User: The target is a DUF5615 family PIN-like protein from the Bacteroidota/Chlorobiota group, possibly a single domain of it: MVRFLVDANLPKYFSFWSSDEYLHVSDLGTDLLDSQTWTYAKNNQLTIISKDSDFSARIINKEPPPKVIHVKIGNMKIGELYDFIGKRWEEILEMNTKCKLVKAYSDKILGVD

The starting binder is a nanobody: EVQLVESGGGLVQAGGSLRLSCAASGSISNAIVMGWYRQAPGKQRVVVASILDEDLTVYSNSVKGRFTISRDNAKNTVYLQMNSLKPEDTAVYYCWLKPSVLLDYWGQGTQVTVSS

This is the structural model for those sequences.
């Protein structure tokens, strides 16, 4: 069952979101506007994973679905992203079960209800 | 395994219309996405239109306003209504079905040729 929608600004081929729970926006076959990505995630009760602030700004005054995981790590090479996610991913996912928005920084993880 | 069979292609004059059909051998009602790709001579296969939910359709910029994707779940069929056709629309059109994250199915393709 799909639970997560990975935005285009994150890599598709990445071991932490390679299971059948993760759908990358490129799997939907076309360029999506942020509003279309949001609508799809809402309709399918997904959590959006993105580096873009648009989704985190959008969830502030809304109720899930969708939920948002905002990866706030700036410009990061693929190896650095792998190391960051590897250290934090379980913690991020646990917070996502409790919060509509998770902001994941290089040095901290913040949840917003 | 799902089989996809396209039909409705052919030769048409610029400004004309065609309706493509894609019959699936199994249910399409729970697919993650279904759509149409096309491949012009010497070019990569590119997306034309996708239907993600019953109400969420997405089109490439080159076909917006001219093409309409739709589906009939009872007939397990996807359609592409192509209006105001241009020579640039000449391509082999492929039906595409993604029933799950890890599975994709493709039709054999149907030729659309638009003469000037």
């Amino acid at each position: 069952m799909v639970r997560f929608l990975v935005d285009a600004n994150l890599p598709k081929y990445f071991s932490f979101w390679s299971s059948d729970e993760y759908l990358h926006v490129s799997d939907l076959g076309t360029d999506l506007l942020d509003s279309q990505t949001w609508t799809y995630a809402k309709n399918n009760q997904l959590t959006i994973i993105s580096k873009d602030s648009d989704f985190s700004a959008r969830i502030i005054n809304k109720e899930p679905p969708p939920k948002v995981i905002h990866v706030k790590i700036g410009n990061m090479k693929i190896g650095e992203l792998y190391d960051f996610i590897g250290k934090r991913w379980e913690e991020i996912l646990e917070m996502n079960t409790k919060c509509k928005l998770v902001k994941a920084y290089s040095d901290k993880i913040l949840g917003v209800d | 395994e799902v089989q996809l069979v396209e039909s409705g292609g052919g030769l048409v004059q610029a400004g004309g219309s065609l309706r493509l059909s894609c019959a699936a051998s199994g249910s399409i009602s729970n697919a993650i996405v279904m759509g149409w790709y096309r491949q012009a001579p010497g070019k990569q296969r590119v997306v034309v239109a996708s239907i993600l939910d019953e109400d969420l359709t997405v089109y490439s910029n080159s076909v917006k306003g001219r093409f309409t994707i739709s589906r009939d779940n009872a007939k397990n069929t996807v359609y592409l209504q192509m209006n105001s056709l241009k020579p640039e629309d000449t391509a082999v059109y492929y039906c595409w079905l993604k029933p799950s994250v890890l599975l994709d199915y493709w039709g054999q393709g149907t030729q659309v040729t638009v003469s000037s």

How does it sit?

Model: Every structure and binding effect here is a computational prediction, not a measurement. Numbering runs sequentially along each chain, with no antibody scheme.

In the binder's CDR1, Ile32 and Val33 rest on the target's Leu23 and Leu28. In CDR2, Leu52, Asp53, Leu56 and Val58 cover a patch formed by target Leu28, Leu32, Thr39 and Tyr40, while Ser50 and Asp53 supply hydrogen bonds. In CDR3, Lys98 meets target Asp27, and Val101 meets target Asp20 and Tyr22.

User: Suppose V101T is introduced into the binder. What happens to its binding?

Model: It is predicted to weaken sharply. Val101 lies against target Asp20 and Tyr22, but with threonine no reliable pose emerges. The two are similar in shape, so the site may object to a hydroxyl in place of a methyl.

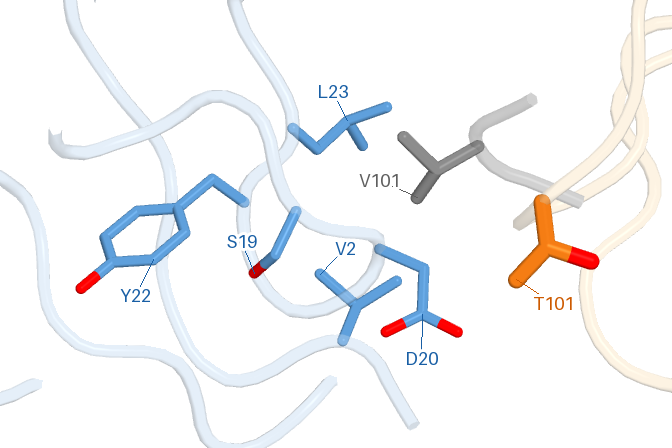
V101T overlaid on the earlier pose near target Asp20 and Tyr22, with the old side chain gray, the new one orange and target residues blue. Dashes in these pictures mark polar contacts in a single prediction; a bond that most other predictions lack is treated as absent in the text.

User: Would you expect K98H to loosen the binder's hold?

Model: Yes, the predicted hold loosens greatly, and the pose becomes uncertain. Lys98 sits against target Asp27, and histidine, shorter and mostly uncharged, probably complements that acid poorly.

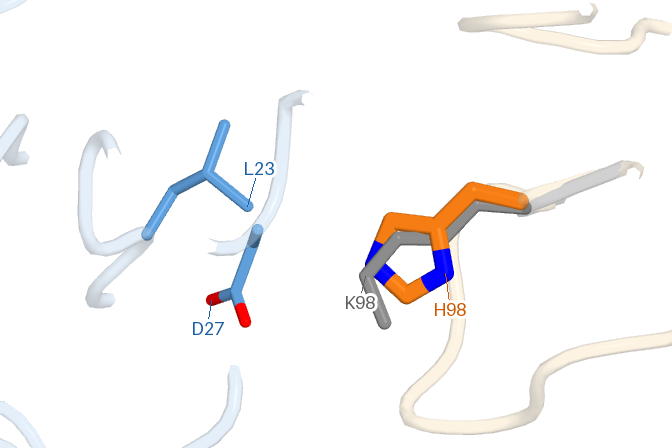
K98H overlaid on the earlier pose, with target Leu23 and Asp27.

User: Is D53I an upgrade?

Model: No, a predicted downgrade. Asp53 touches target Tyr40 and hydrogen-bonds to Asn43 and Asn44. Isoleucine's side chain cannot make such bonds, which may be why the variant has no dependable pose.

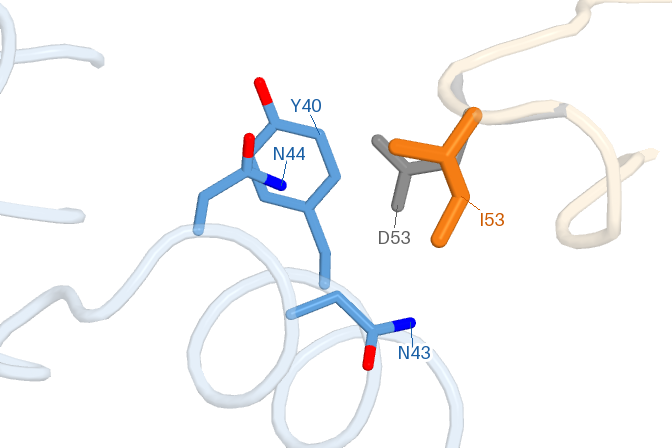
D53I beside target Tyr40, Asn43 and Asn44.

User: What happens to binding with L52M?

Model: It likely improves. Methionine keeps leucine's contacts with target Leu28 and Tyr40, though the binder's Asp53 slips off Tyr40. A flexible chain may fit this hydrophobic patch better, but the contacts alone don't explain the gain. This becomes the running best, and each step builds on whichever design holds that place.

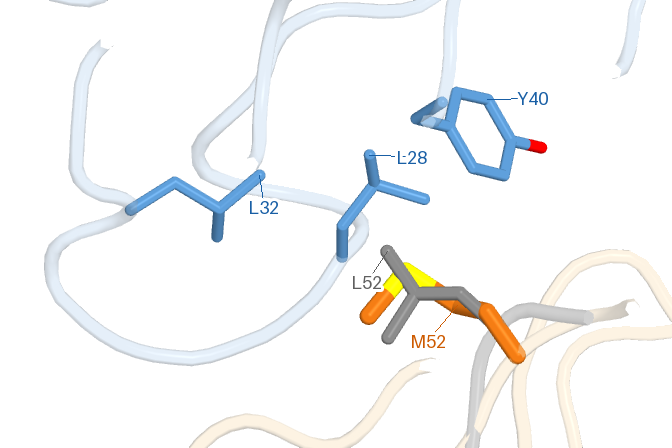
L52M with target Leu28, Leu32 and Tyr40.

User: Does L102F loosen the hold?

Model: No, it is predicted to tighten it. In CDR3, Leu102 touches target Asp20, while phenylalanine reaches Ser19 as well. The broad ring probably covers more of that target loop. The replacement is kept.

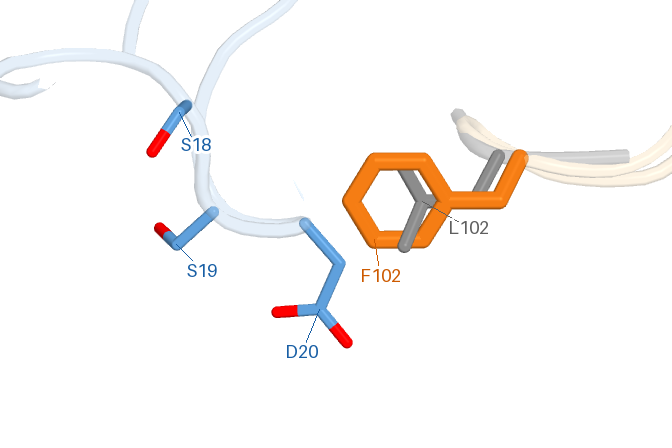
L102F with target Ser18, Ser19 and Asp20.

User: Is S50T/D53S an upgrade?

Model: Yes, a predicted upgrade, and both carry forward. Thr50 gives up serine's hydrogen bond to the backbone of target Leu28 and only grazes Leu28 and Thr30. Ser53 keeps aspartate's bond to target Asn44.

Elsewhere, the binder's Trp96 gains contact with target Leu28 and Gly29, its Val58 moves from target Leu32 to Thr30, and its Val101 loses a contact with target Leu23. That resettling may be the benefit, but neither replacement can be credited alone.

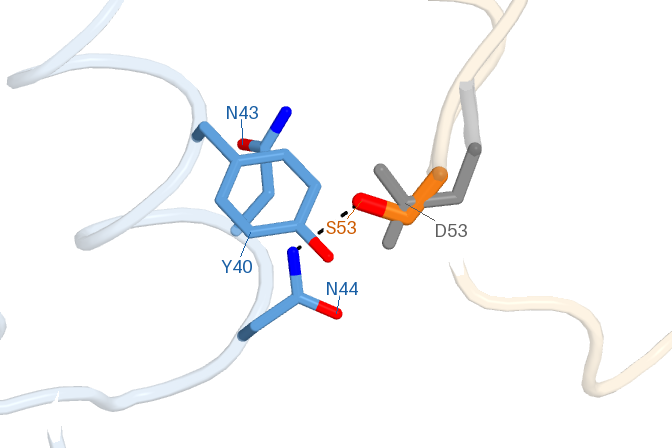
D53S with target Tyr40, Asn43 and Asn44.

User: Suppose M34V goes in. What happens?

Model: Probably little change at all. Neither methionine nor valine at this CDR1 position makes lasting contact with the target. Met34 stays.

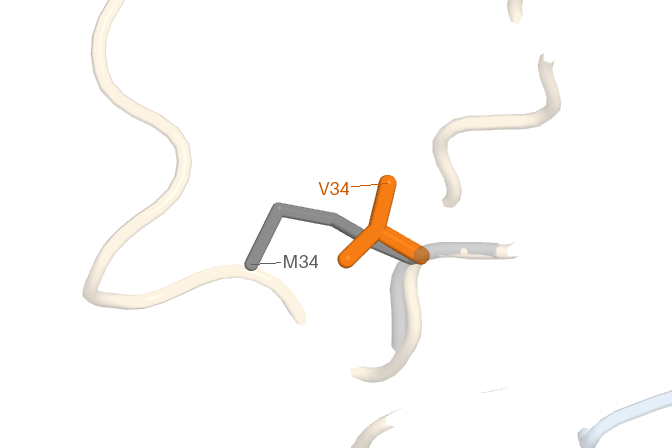
M34V, with no target residue close enough to be drawn.

User: Would you expect V58Y/F102L to loosen the hold?

Model: Yes, the predicted loss is large, and no trustworthy pose remains. In the running best, Val58 rests on target Thr30, and Phe102 on Ser19 and Asp20. Earlier designs tolerate Leu102, so crowding by the bulky tyrosine is a suspect, though it is not tested alone.

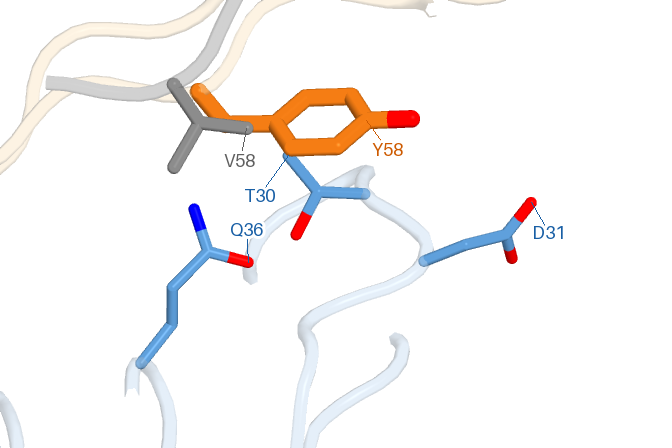
V58Y with target Thr30, Asp31 and Gln36.

User: Is S53G/F102N an upgrade?

Model: No, a computed downgrade. Gly53 loses serine's hydrogen bond to target Asn44, and Asn102 only brushes Asp20 where the ring covered both Ser19 and Asp20. The binder's Leu56 gains target Gln36, while its Glu54 leaves Asn43. Either the missing bond or the missing ring could be responsible.

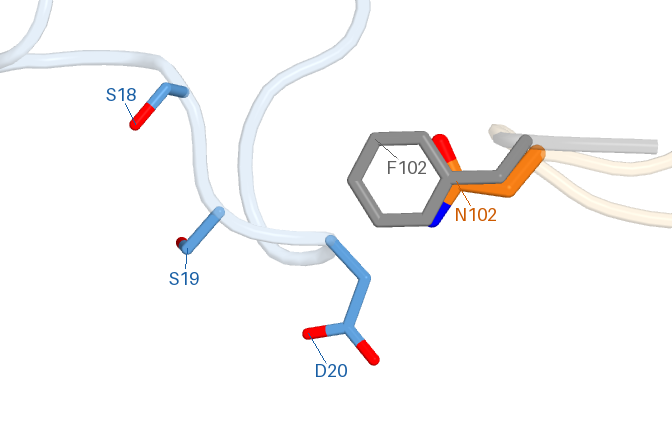
F102N with target Ser18, Ser19 and Asp20.

User: What does L56M do to binding?

Model: Probably very little. Leu56 lies on target Thr39 and Tyr40, and methionine adds Gln36 along the same helix. The extra contact brings no predicted advantage, so leucine remains.

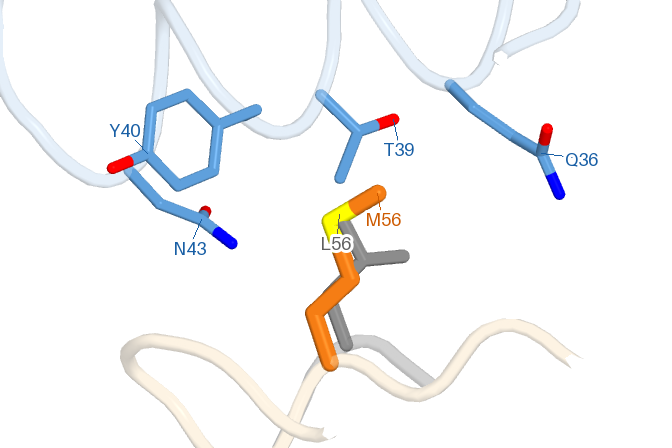
L56M with target Gln36, Thr39, Tyr40 and Asn43.

User: Should K98L loosen the hold?

Model: Yes, drastically in the prediction, with no clear pose left. Leucine offers target Asp27 no countercharge. Together with the histidine result, this suggests the site wants lysine's positive charge, its reach, or both.

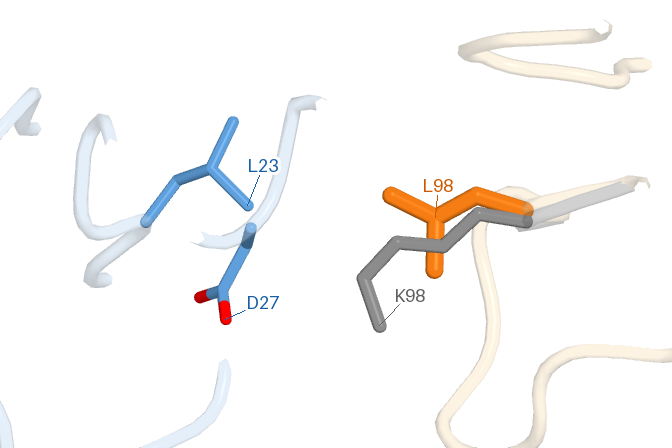
K98L overlaid on the earlier pose, with target Leu23 and Asp27.

User: Is S53D/V58Q an upgrade?

Model: No, a steep predicted downgrade, without a credible pose. The pair replaces the serine bonded to target Asn44 and the valine resting on Thr30. Asp53 is workable in earlier designs, which casts suspicion on the longer, polar Gln58, but this step cannot separate them.

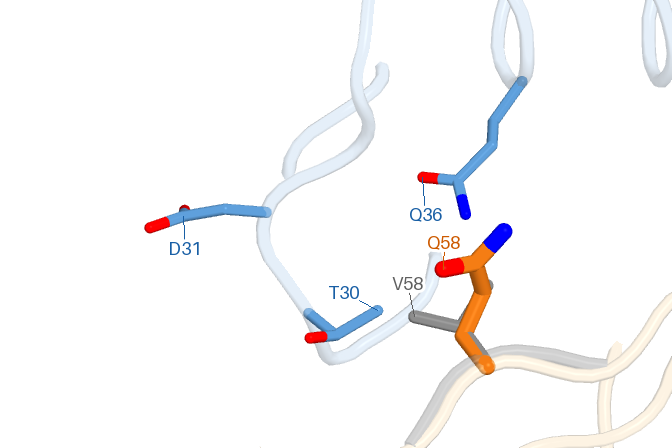
V58Q overlaid on the earlier pose, with target Thr30, Asp31 and Gln36.

User: Suppose the binder takes I32L. What happens?

Model: Binding likely improves, and this becomes the running best. Like isoleucine, leucine touches target Leu23, but it also reaches Val2 and makes a backbone hydrogen bond to Tyr40. Branching farther from the backbone may let it seat better.

CDR2 adjusts too: Met52 gains the target's Leu32, Ser53 switches its bond from target Asn44 to Asn43, and Asp55 also bonds to Asn43. The binder's Val47 and Glu54 lose their contacts with target Thr30 and Asn43, respectively.

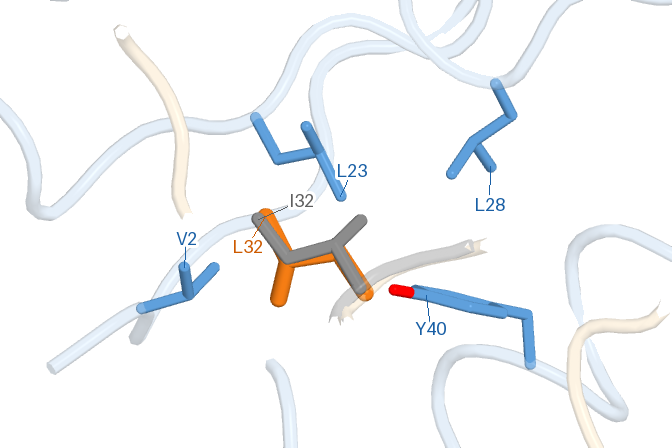
I32L with target Val2, Leu23, Leu28 and Tyr40.

User: Would you expect D55P to loosen the hold?

Model: Yes, the modelled hold loosens. Asp55 hydrogen-bonds to target Asn43, whereas proline makes no stable contact. Losing that bond is the likely cost, and proline may also constrain the loop.

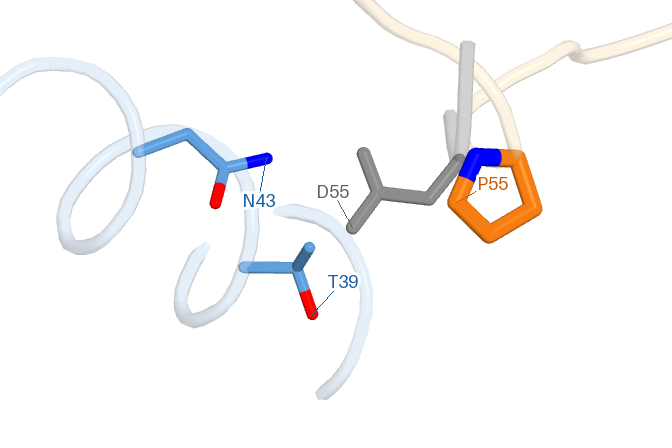
D55P with target Thr39 and Asn43.

User: Is L32R in the binder an upgrade?

Model: No, a major predicted downgrade, and the pose is unresolved. Leucine nestles against target Val2 and Leu23, hydrophobic neighbors that probably accommodate a long, charged arginine badly.

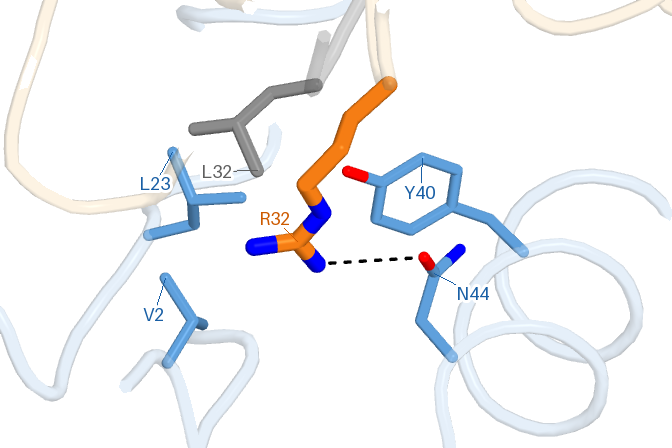
L32R with target Val2, Leu23, Tyr40 and Asn44.

User: What happens with L32F at that same position?

Model: Binding is predicted to weaken severely, again with no convincing pose. Phenylalanine is hydrophobic, so that property seems insufficient. The space by target Val2 and Leu23 appears to admit leucine or isoleucine but not a rigid ring.

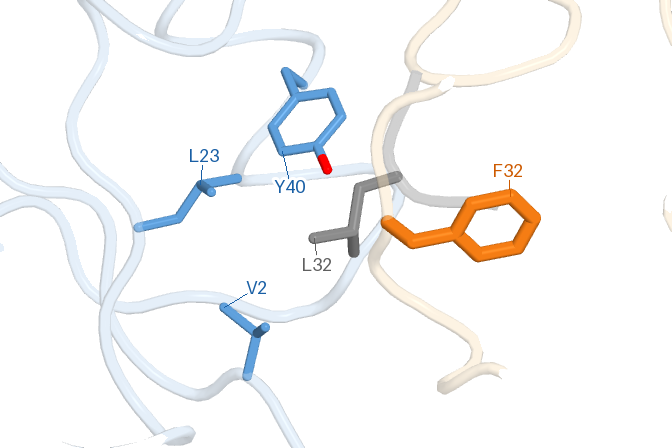
L32F with target Val2, Leu23 and Tyr40.

User: Does L56P loosen the hold?

Model: Yes, the predicted hold is far looser, and the pose is in doubt. Leu56 now lies on target Gln36 and Tyr40. Proline lacks the reach of leucine or methionine and may distort CDR2.

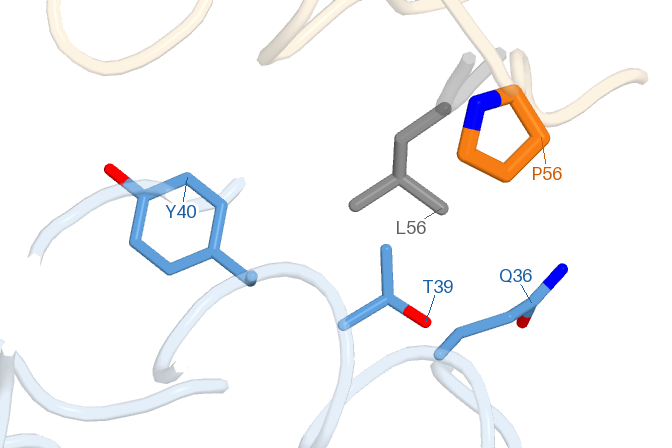
L56P overlaid on the earlier pose, with target Gln36, Thr39 and Tyr40.

User: Which design is best overall?

Model: The one carrying I32L/S50T/L52M/D53S/L102F, which has a confidently modelled interface and is predicted to bind far better than the start: EVQLVESGGGLVQAGGSLRLSCAASGSISNALVMGWYRQAPGKQRVVVATIMSEDLTVYSNSVKGRFTISRDNAKNTVYLQMNSLKPEDTAVYYCWLKPSVFLDYWGQGTQVTVSS

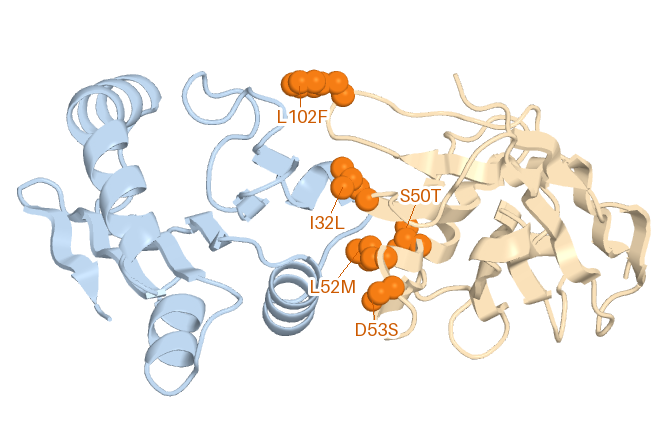
The final complex, with the target pale blue, the binder pale orange and side chains that differ from the start as orange spheres.

User: What does this target want from a binder?

Model: The predictions favor well-fitted hydrophobic side chains over the target's Val2, Leu23, Leu28 and Tyr40. On the binder, that means leucine at 32, methionine at 52 and leucine or methionine at 56, supported by Val33 and Trp96 on target Leu28.

Beside that patch, they favor small hydrogen-bonding residues, Ser53 and Asp55, facing target Asn43. In CDR3 they favor Lys98 against target Asp27, with Val101 and an aromatic Phe102 on the loop around target Asp20.

They argue against arginine or phenylalanine at binder position 32, isoleucine at 53, proline at 55 or 56, histidine or leucine at 98, and threonine at 101. Valine looks safest at 58, although the larger alternatives appear only in paired replacements.